Biochemist: The target is a DUF2690 domain-containing protein from Carbonactinospora thermoautotrophica.

Target sequence: MLAALTLPLTGSVLVSPAAQAGTTATCHAASCHGKDPNLTGCARDARTVKTAYADDLKIELRYSPTCQAAWGRISNGAVEDEVQIQRSDGASFPRTAITSGHDAYTPMVNDAGYTARACGWEYSWINSSACTGWY

Starting minibinder: VRRLPGMSEAEWIRYRLRVAQSRMELIRRKGISPDDPLMKAFDALEAASEAELAAALDRFEREREEYKRRVLQ

Backbone model:
């Protein structure tokens, strides 16, 4: 007793991979602290709220309104380049290094009632560093 | 840069090579001359035999430090 169901795919619906942001987030504020923004779903509604450059290393402060959490991201970097999220009260985590490819991101900080910034370090050119503004 | 615990000498050398290659991908975009000592050291590193890799990496890393000093002046 096996029914084979053939579903025709005749729709020309452009699947907007709508970020169903907020509906899949698994943490909020304090419970996001120290967690991965992708595994928690917080990255889905995230925005870049501040940007800085160390040489060509792009440094972004990412913020999820749903999670009220912030983290740092770097791109256009080399292996060993680093990023760190810093919170206004001194909370932080060890720097996150690029281990492969050209990108890395930090754990989240609880940003409810705080400001945060992201800092980055490049070791390919002149060992420059920069921080974003606070958000 | 310190060798990670439990990493063999061969694994450490290959890691340093991966770092060097990753960095040179970015540095080439700055228009470095193919005759620059840094570029010659990287070419030698790319051509090095397994027995030569450690020395070629040491040379390349020294040339990177010298290049940085030239750029900062």
């Amino acid at each position: 007793m096996l029914a084979a169901l053939t579903l025709p795919l005749t729709g020309s619906v452009l699947v907007s991979p709508a970020a169903q942001a907020g509906t899949t987030a698994t943490c909020h504020a304090a419970s996001c602290h120290g967690k991965d923004p992708n595994l928690t779903g917080c990255a889905r509604d995230a925005r870049t709220v501040k940007t800085a450059y160390a040489d060509d290393l792009k440094i972004e402060l990412r913020y999820s309104p749903t999670c009220q959490a912030a983290w740092g991201r770097i791109s256009n970097g080399a292996v060993e380049d680093e990023v760190q999220i810093q919170r206004s009260d001194g909370a932080s985590f060890p720097r996150t290094a690029i281990t492969s490819g050209h990108d890395a991101y930090t754990p989240m900080v609880n940003d409810a009632g705080y400001t945060a910034r992201a800092c980055g370090w490049e070791y390919s050119w002149i060992n420059s560093s920069a921080c974003t503004g606070w958000y | 840069v310190r060798r990670l615990p439990g990493m063999s000498e061969a694994e450490w050398i290959r890691y340093r090579l991966r770092v060097a290659q990753s960095r040179m991908e970015l540095i080439r975009r700055k228009g470095i001359s193919p005759d620059d000592p840094l570029m010659k050291a990287f070419d030698a590193l790319e051509a090095a035999s397994e027995a030569e890799l450690a020395a070629a990496l040491d040379r390349f890393e020294r040339e990177r430090e010298e290049y940085k000093r030239r750029v900062l002046q």

Structural biologist: Every structure and outcome here is a computed prediction, unconfirmed by experiment.

Biochemist: Can you tell me whether K30L improves the binder's affinity?

Structural biologist: No, predicted affinity drops sharply. K30, on the binder's first helix, forms salt bridges with target D55 and D56 and rests against target W125. The mutant can't be placed reliably, probably because leucine offers those acids no charge. The starting design remains our template, the best so far.

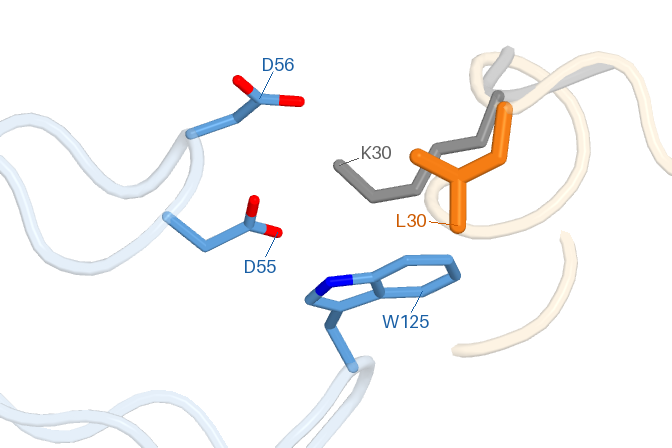
K30L laid onto the template's pose, with the old side chain gray, the new one orange, and target D55, D56 and W125 blue. These views use one predicted model apiece and draw its polar contacts as dashes; a bond that most other predictions lack is treated as absent in the text.

Biochemist: Is V1T a gain, a loss or neutral for binding?

Structural biologist: Neutral, as modelled, so the template stays. V1, in the binder's opening loop, has no steady partner, and threonine only grazes target E80.

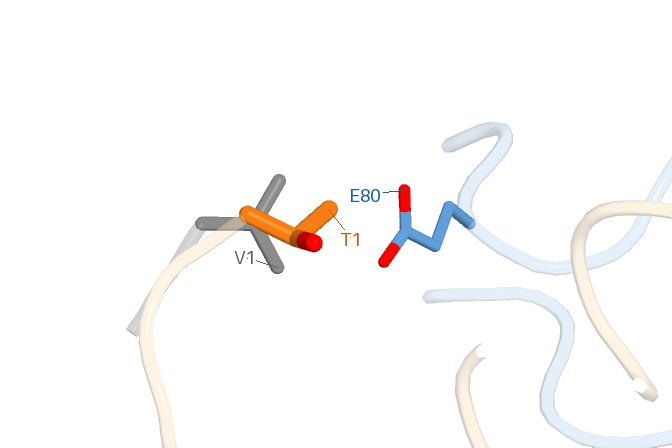
V1T beside target E80.

Biochemist: What does V19I do to binding strength?

Structural biologist: Predicted strength decreases. On the first helix, V19 sits against target E80. Isoleucine also reaches target V79, but binder Y15 loses its hydrogen bond and packing with E80. The extra carbon may disturb its neighbours' fit.

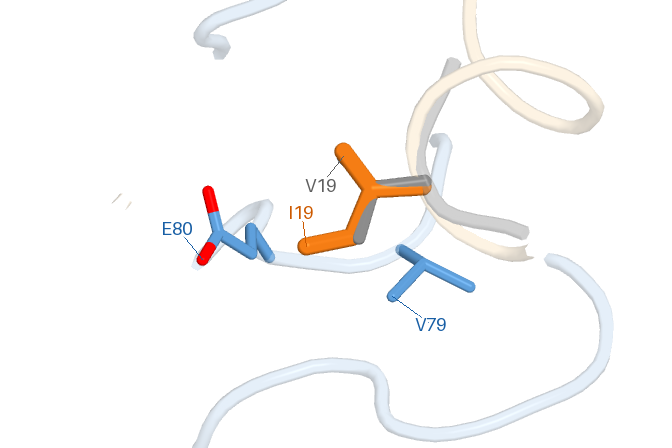
V19I with target V79 and E80.

Biochemist: Does S22A help or hurt?

Structural biologist: It hurts badly in the prediction. S22, on the first helix, nestles against target V79 and hydrogen-bonds to its backbone. Alanine removes just the hydroxyl, yet no dependable binding arrangement emerges, suggesting that this bond is an anchor.

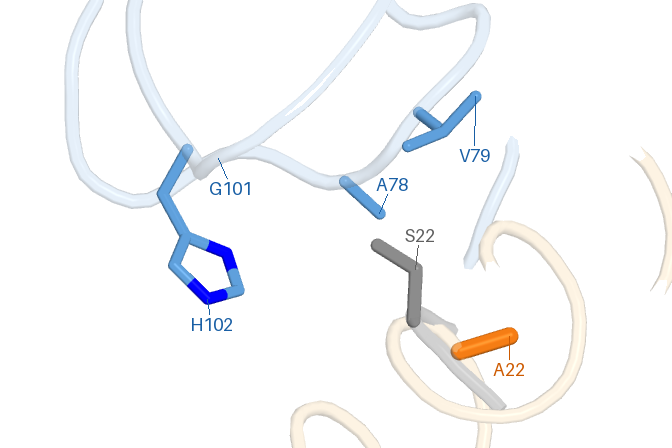
S22A laid onto the template's pose, with target A78, V79, G101 and H102.

Biochemist: Tell me plainly whether Y67F helps or harms binding.

Structural biologist: It helps predicted binding greatly, and this mutant becomes the template. Either ring, on the binder's third helix, lies against target W125, so the contacts don't explain the gain. Perhaps a ring without the polar hydroxyl is easier to bury beside tryptophan.

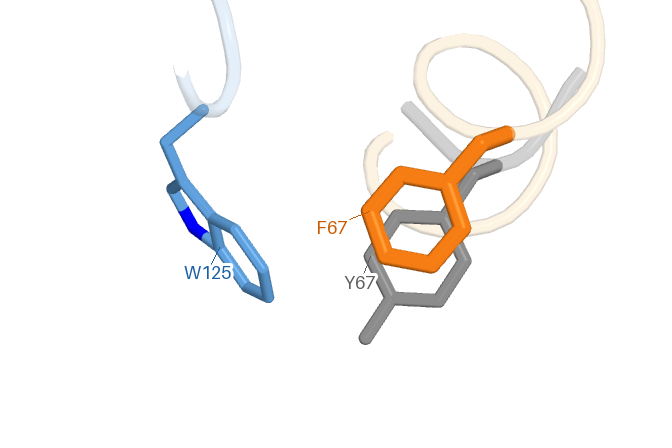
Y67F beside target W125.

Biochemist: If K30H were built, would it beat the template?

Structural biologist: Probably not; it's predicted to fall far short. The mutant has no convincing placement on the target. Histidine is shorter than lysine and mostly uncharged, so it presumably can't replace the salt bridges to target D55 and D56.

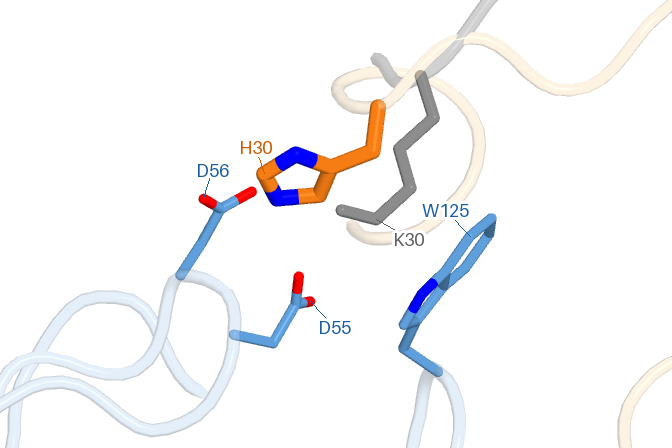
K30H laid onto the template's pose, with target D55, D56 and W125.

Biochemist: Does K68F improve affinity?

Structural biologist: No, computed affinity drops steeply. In this template, K68 on the third helix leans on target I126, whereas phenylalanine meets target W125 instead. The site may prefer a flexible, charged side chain, though that shift alone hardly explains so large a loss.

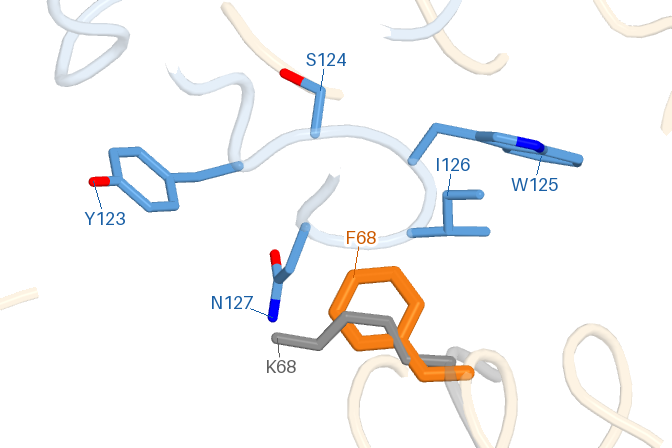
K68F with target Y123, S124, W125, I126 and N127.

Biochemist: Would you label S22E a gain, a loss or neutral?

Structural biologist: A large predicted loss. Serine fits against target A78 and V79, bonding to the latter's backbone, while the mutant's position is uncertain. Glutamate is probably too long, and it can't donate a hydrogen bond as serine can.

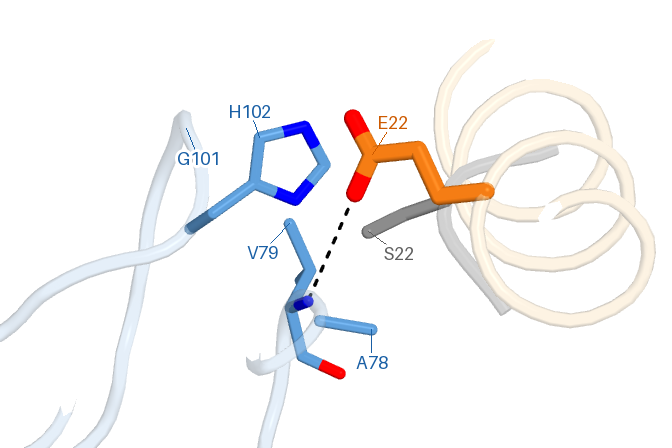
S22E with target A78, V79, G101 and H102.

Biochemist: What's the impact of R18M on binding strength?

Structural biologist: Modelled strength is essentially unaffected, so arginine stays. Here R18, on the first helix, only brushes target T99, and methionine skims target V79 and T99. There seems little to lose or gain.

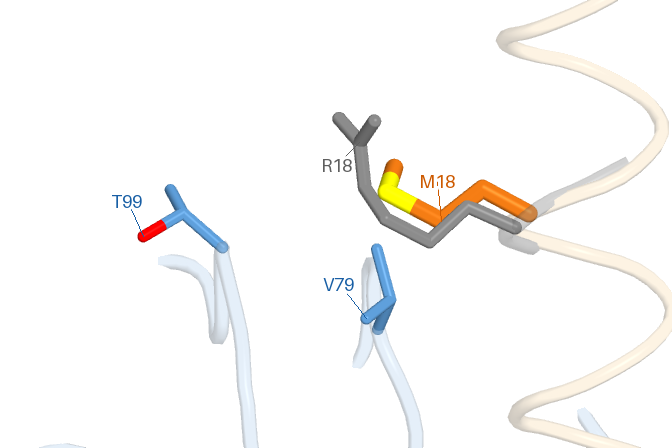
R18M beside target V79 and T99.

Biochemist: Does the K30R swap help or hurt?

Structural biologist: It hurts predicted binding. Arginine keeps the salt bridges to target D55 and D56 and the contact with target W125, so the contacts give no clear cause. Keeping the charge may be why it suffers less than leucine or histidine, while lysine's slimmer tip may fit best.

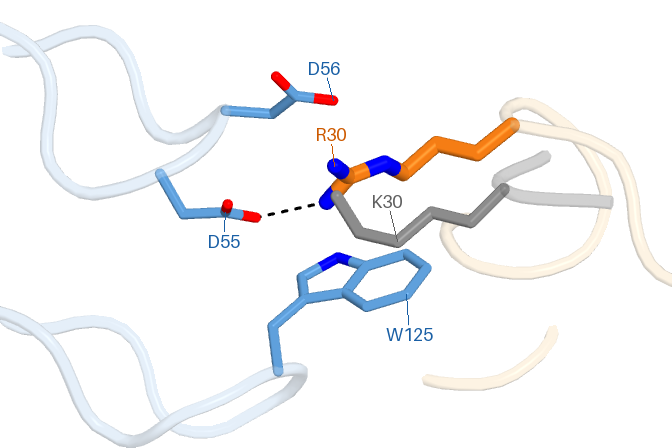
K30R with target D55, D56 and W125.

Biochemist: Plainly, does S22Q help or harm?

Structural biologist: It harms modelled binding severely. Glutamine still bonds to the backbone of target V79 and adds a bond to that of G101. But the hydrogen bonds from binder E25 to target H102 and binder R29 to target N76 disappear. I infer that a longer side chain crowds out its neighbours.

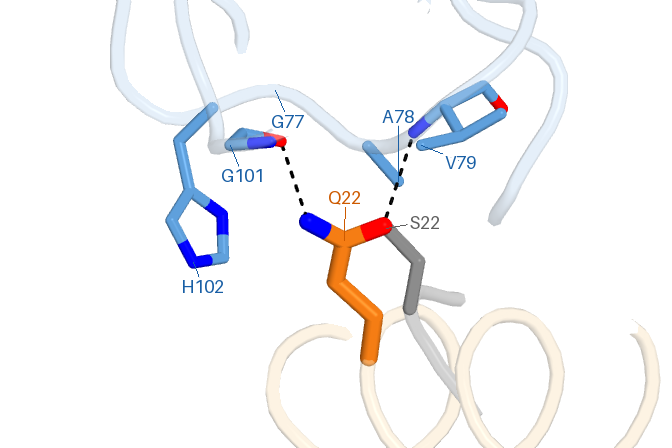
S22Q with target G77, A78, V79, G101 and H102.

Biochemist: Would an R64H mutant outbind the template?

Structural biologist: Most likely, yes; it's predicted to bind better and becomes the template, keeping Y67F. On the third helix, R64 hydrogen-bonds to the backbone of target Y123 and S124. Histidine keeps the S124 bond, binder K68 takes over at Y123, and binder I27 now meets target W125. The shorter side chain may let this target loop settle more snugly.

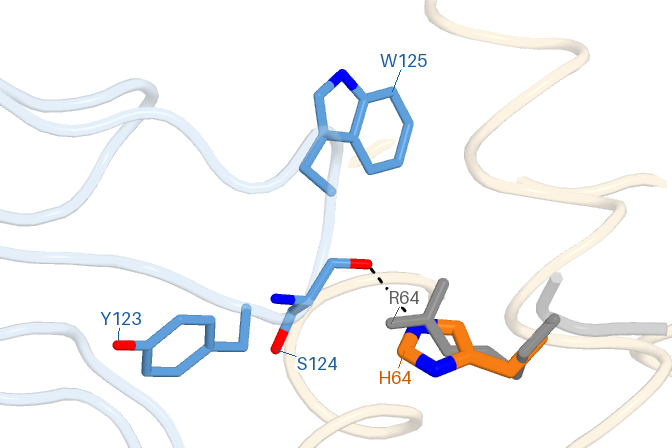
R64H with target Y123, S124 and W125.

Biochemist: Can you say whether I27T improves affinity?

Structural biologist: No, expected affinity is steady, and isoleucine stays. Both residues touch target W125 from the first helix. Threonine adds a hydrogen bond to the backbone of target S124, but binder E25 loses its bond to target H102, so the changes may cancel.

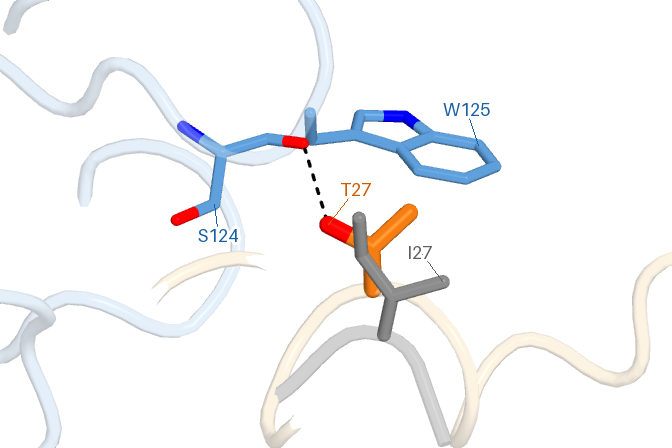
I27T beside target S124 and W125.

Biochemist: Gain, loss or neutral for R18N?

Structural biologist: Neutral in the prediction, so the swap isn't kept. In the current template, R18 hydrogen-bonds to the backbone of target T99, while asparagine makes only glancing contact with target V79 and T99. That bond appears dispensable.

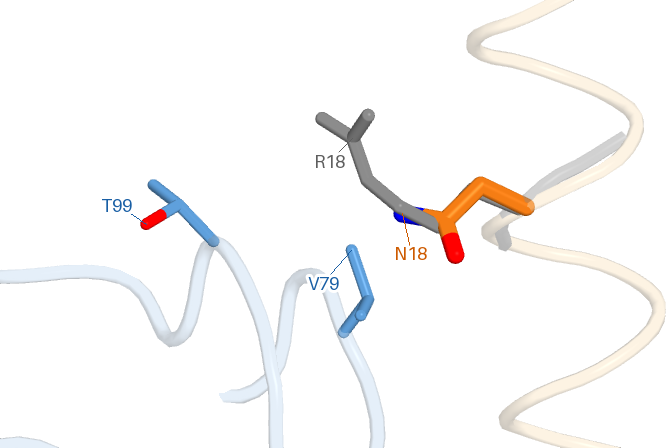
R18N beside target V79 and T99.

Biochemist: How does R23E affect binding strength?

Structural biologist: Computed strength decreases greatly. R23, on the first helix, forms a salt bridge with target E80. Glutamate keeps the contact with target S124 but puts a negative charge beside E80, probably turning attraction into repulsion.

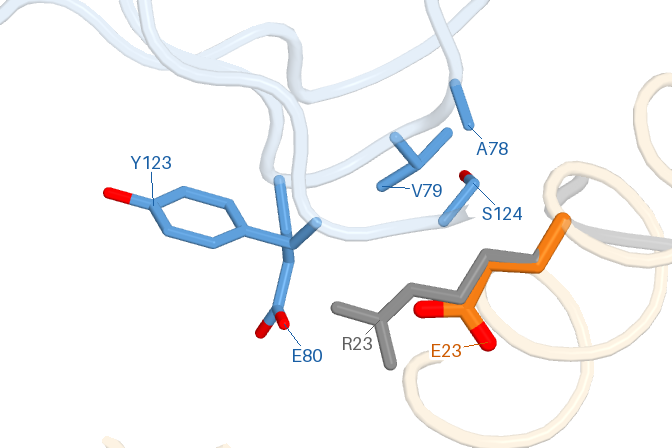
R23E with target A78, V79, E80, Y123 and S124.

Biochemist: Does L26V help or hurt?

Structural biologist: It helps predicted binding, and the swap joins the template. L26, on the first helix, rests on target G77 and A78, while valine sits against target S124. Binder V1 and R2 now engage target E80, and binder Y15 reaches target V79. A smaller side chain may let the binder seat itself better.

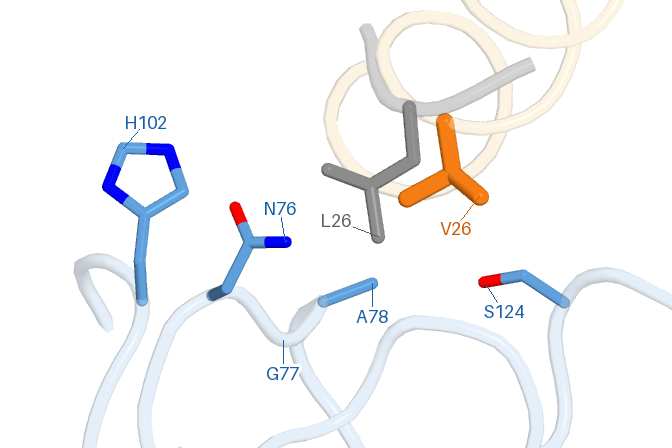
L26V with target N76, G77, A78, H102 and S124.

Biochemist: Supposing V26A were built, would it beat the template?

Structural biologist: Probably not; it's expected to fall short, so valine stays. Alanine scarcely reaches target S124, which suggests it is too small to fill the space valine occupies.

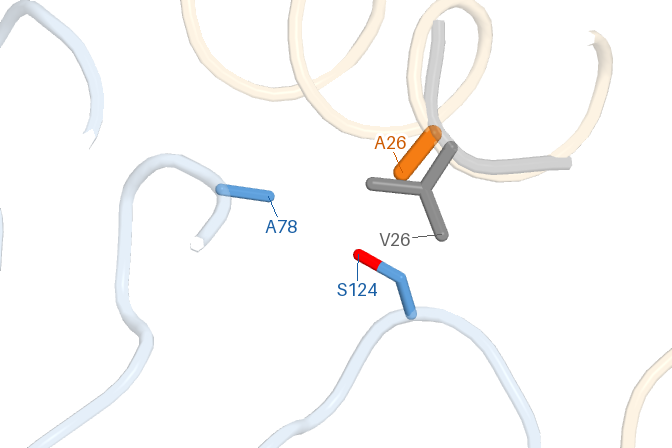
V26A beside target A78 and S124.

Biochemist: Which design comes out best overall?

Structural biologist: The one carrying L26V, R64H and Y67F. It is predicted to bind far better than the start, with a confidently modelled interface.

Its sequence: VRRLPGMSEAEWIRYRLRVAQSRMEVIRRKGISPDDPLMKAFDALEAASEAELAAALDRFEREHEEFKRRVLQ

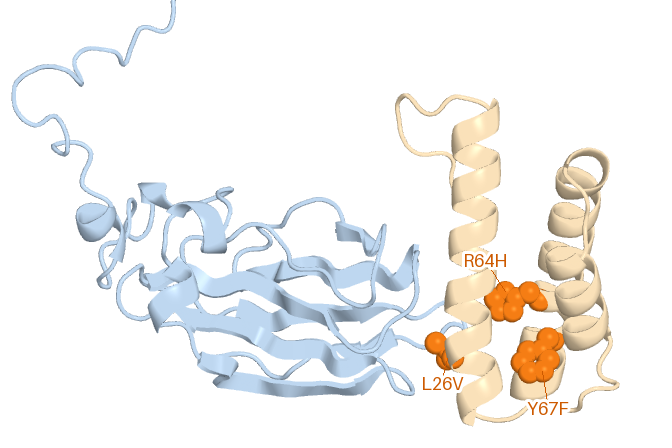
The final complex, with the target pale blue, the binder pale orange, and the side chains changed by L26V, R64H and Y67F as orange spheres.

Biochemist: So what does this target want from a binder?

Structural biologist: On the binder's first helix, the predictions favor positive charges facing the target's acids: K30 for target D55 and D56, and R23 for target E80. They also favor serine at 22, small yet able to bond to the backbone of target V79, and compact valines at 19 and 26.

On the third helix, they favor a close fit around the target's W125 loop: phenylalanine at 67 against the tryptophan, histidine at 64 bonding to the backbone of target S124, and lysine at 68 reaching target Y123 and N127. Binder V71 and L72 also cover that loop, though neither is tested.

Binder positions 1 and 18 tolerate the swaps tried. The predictions argue against replacing K30, even with arginine, placing an acid at 23, removing the hydroxyl or adding length at 22, enlarging 19, trimming 26 to alanine, or putting phenylalanine at 68.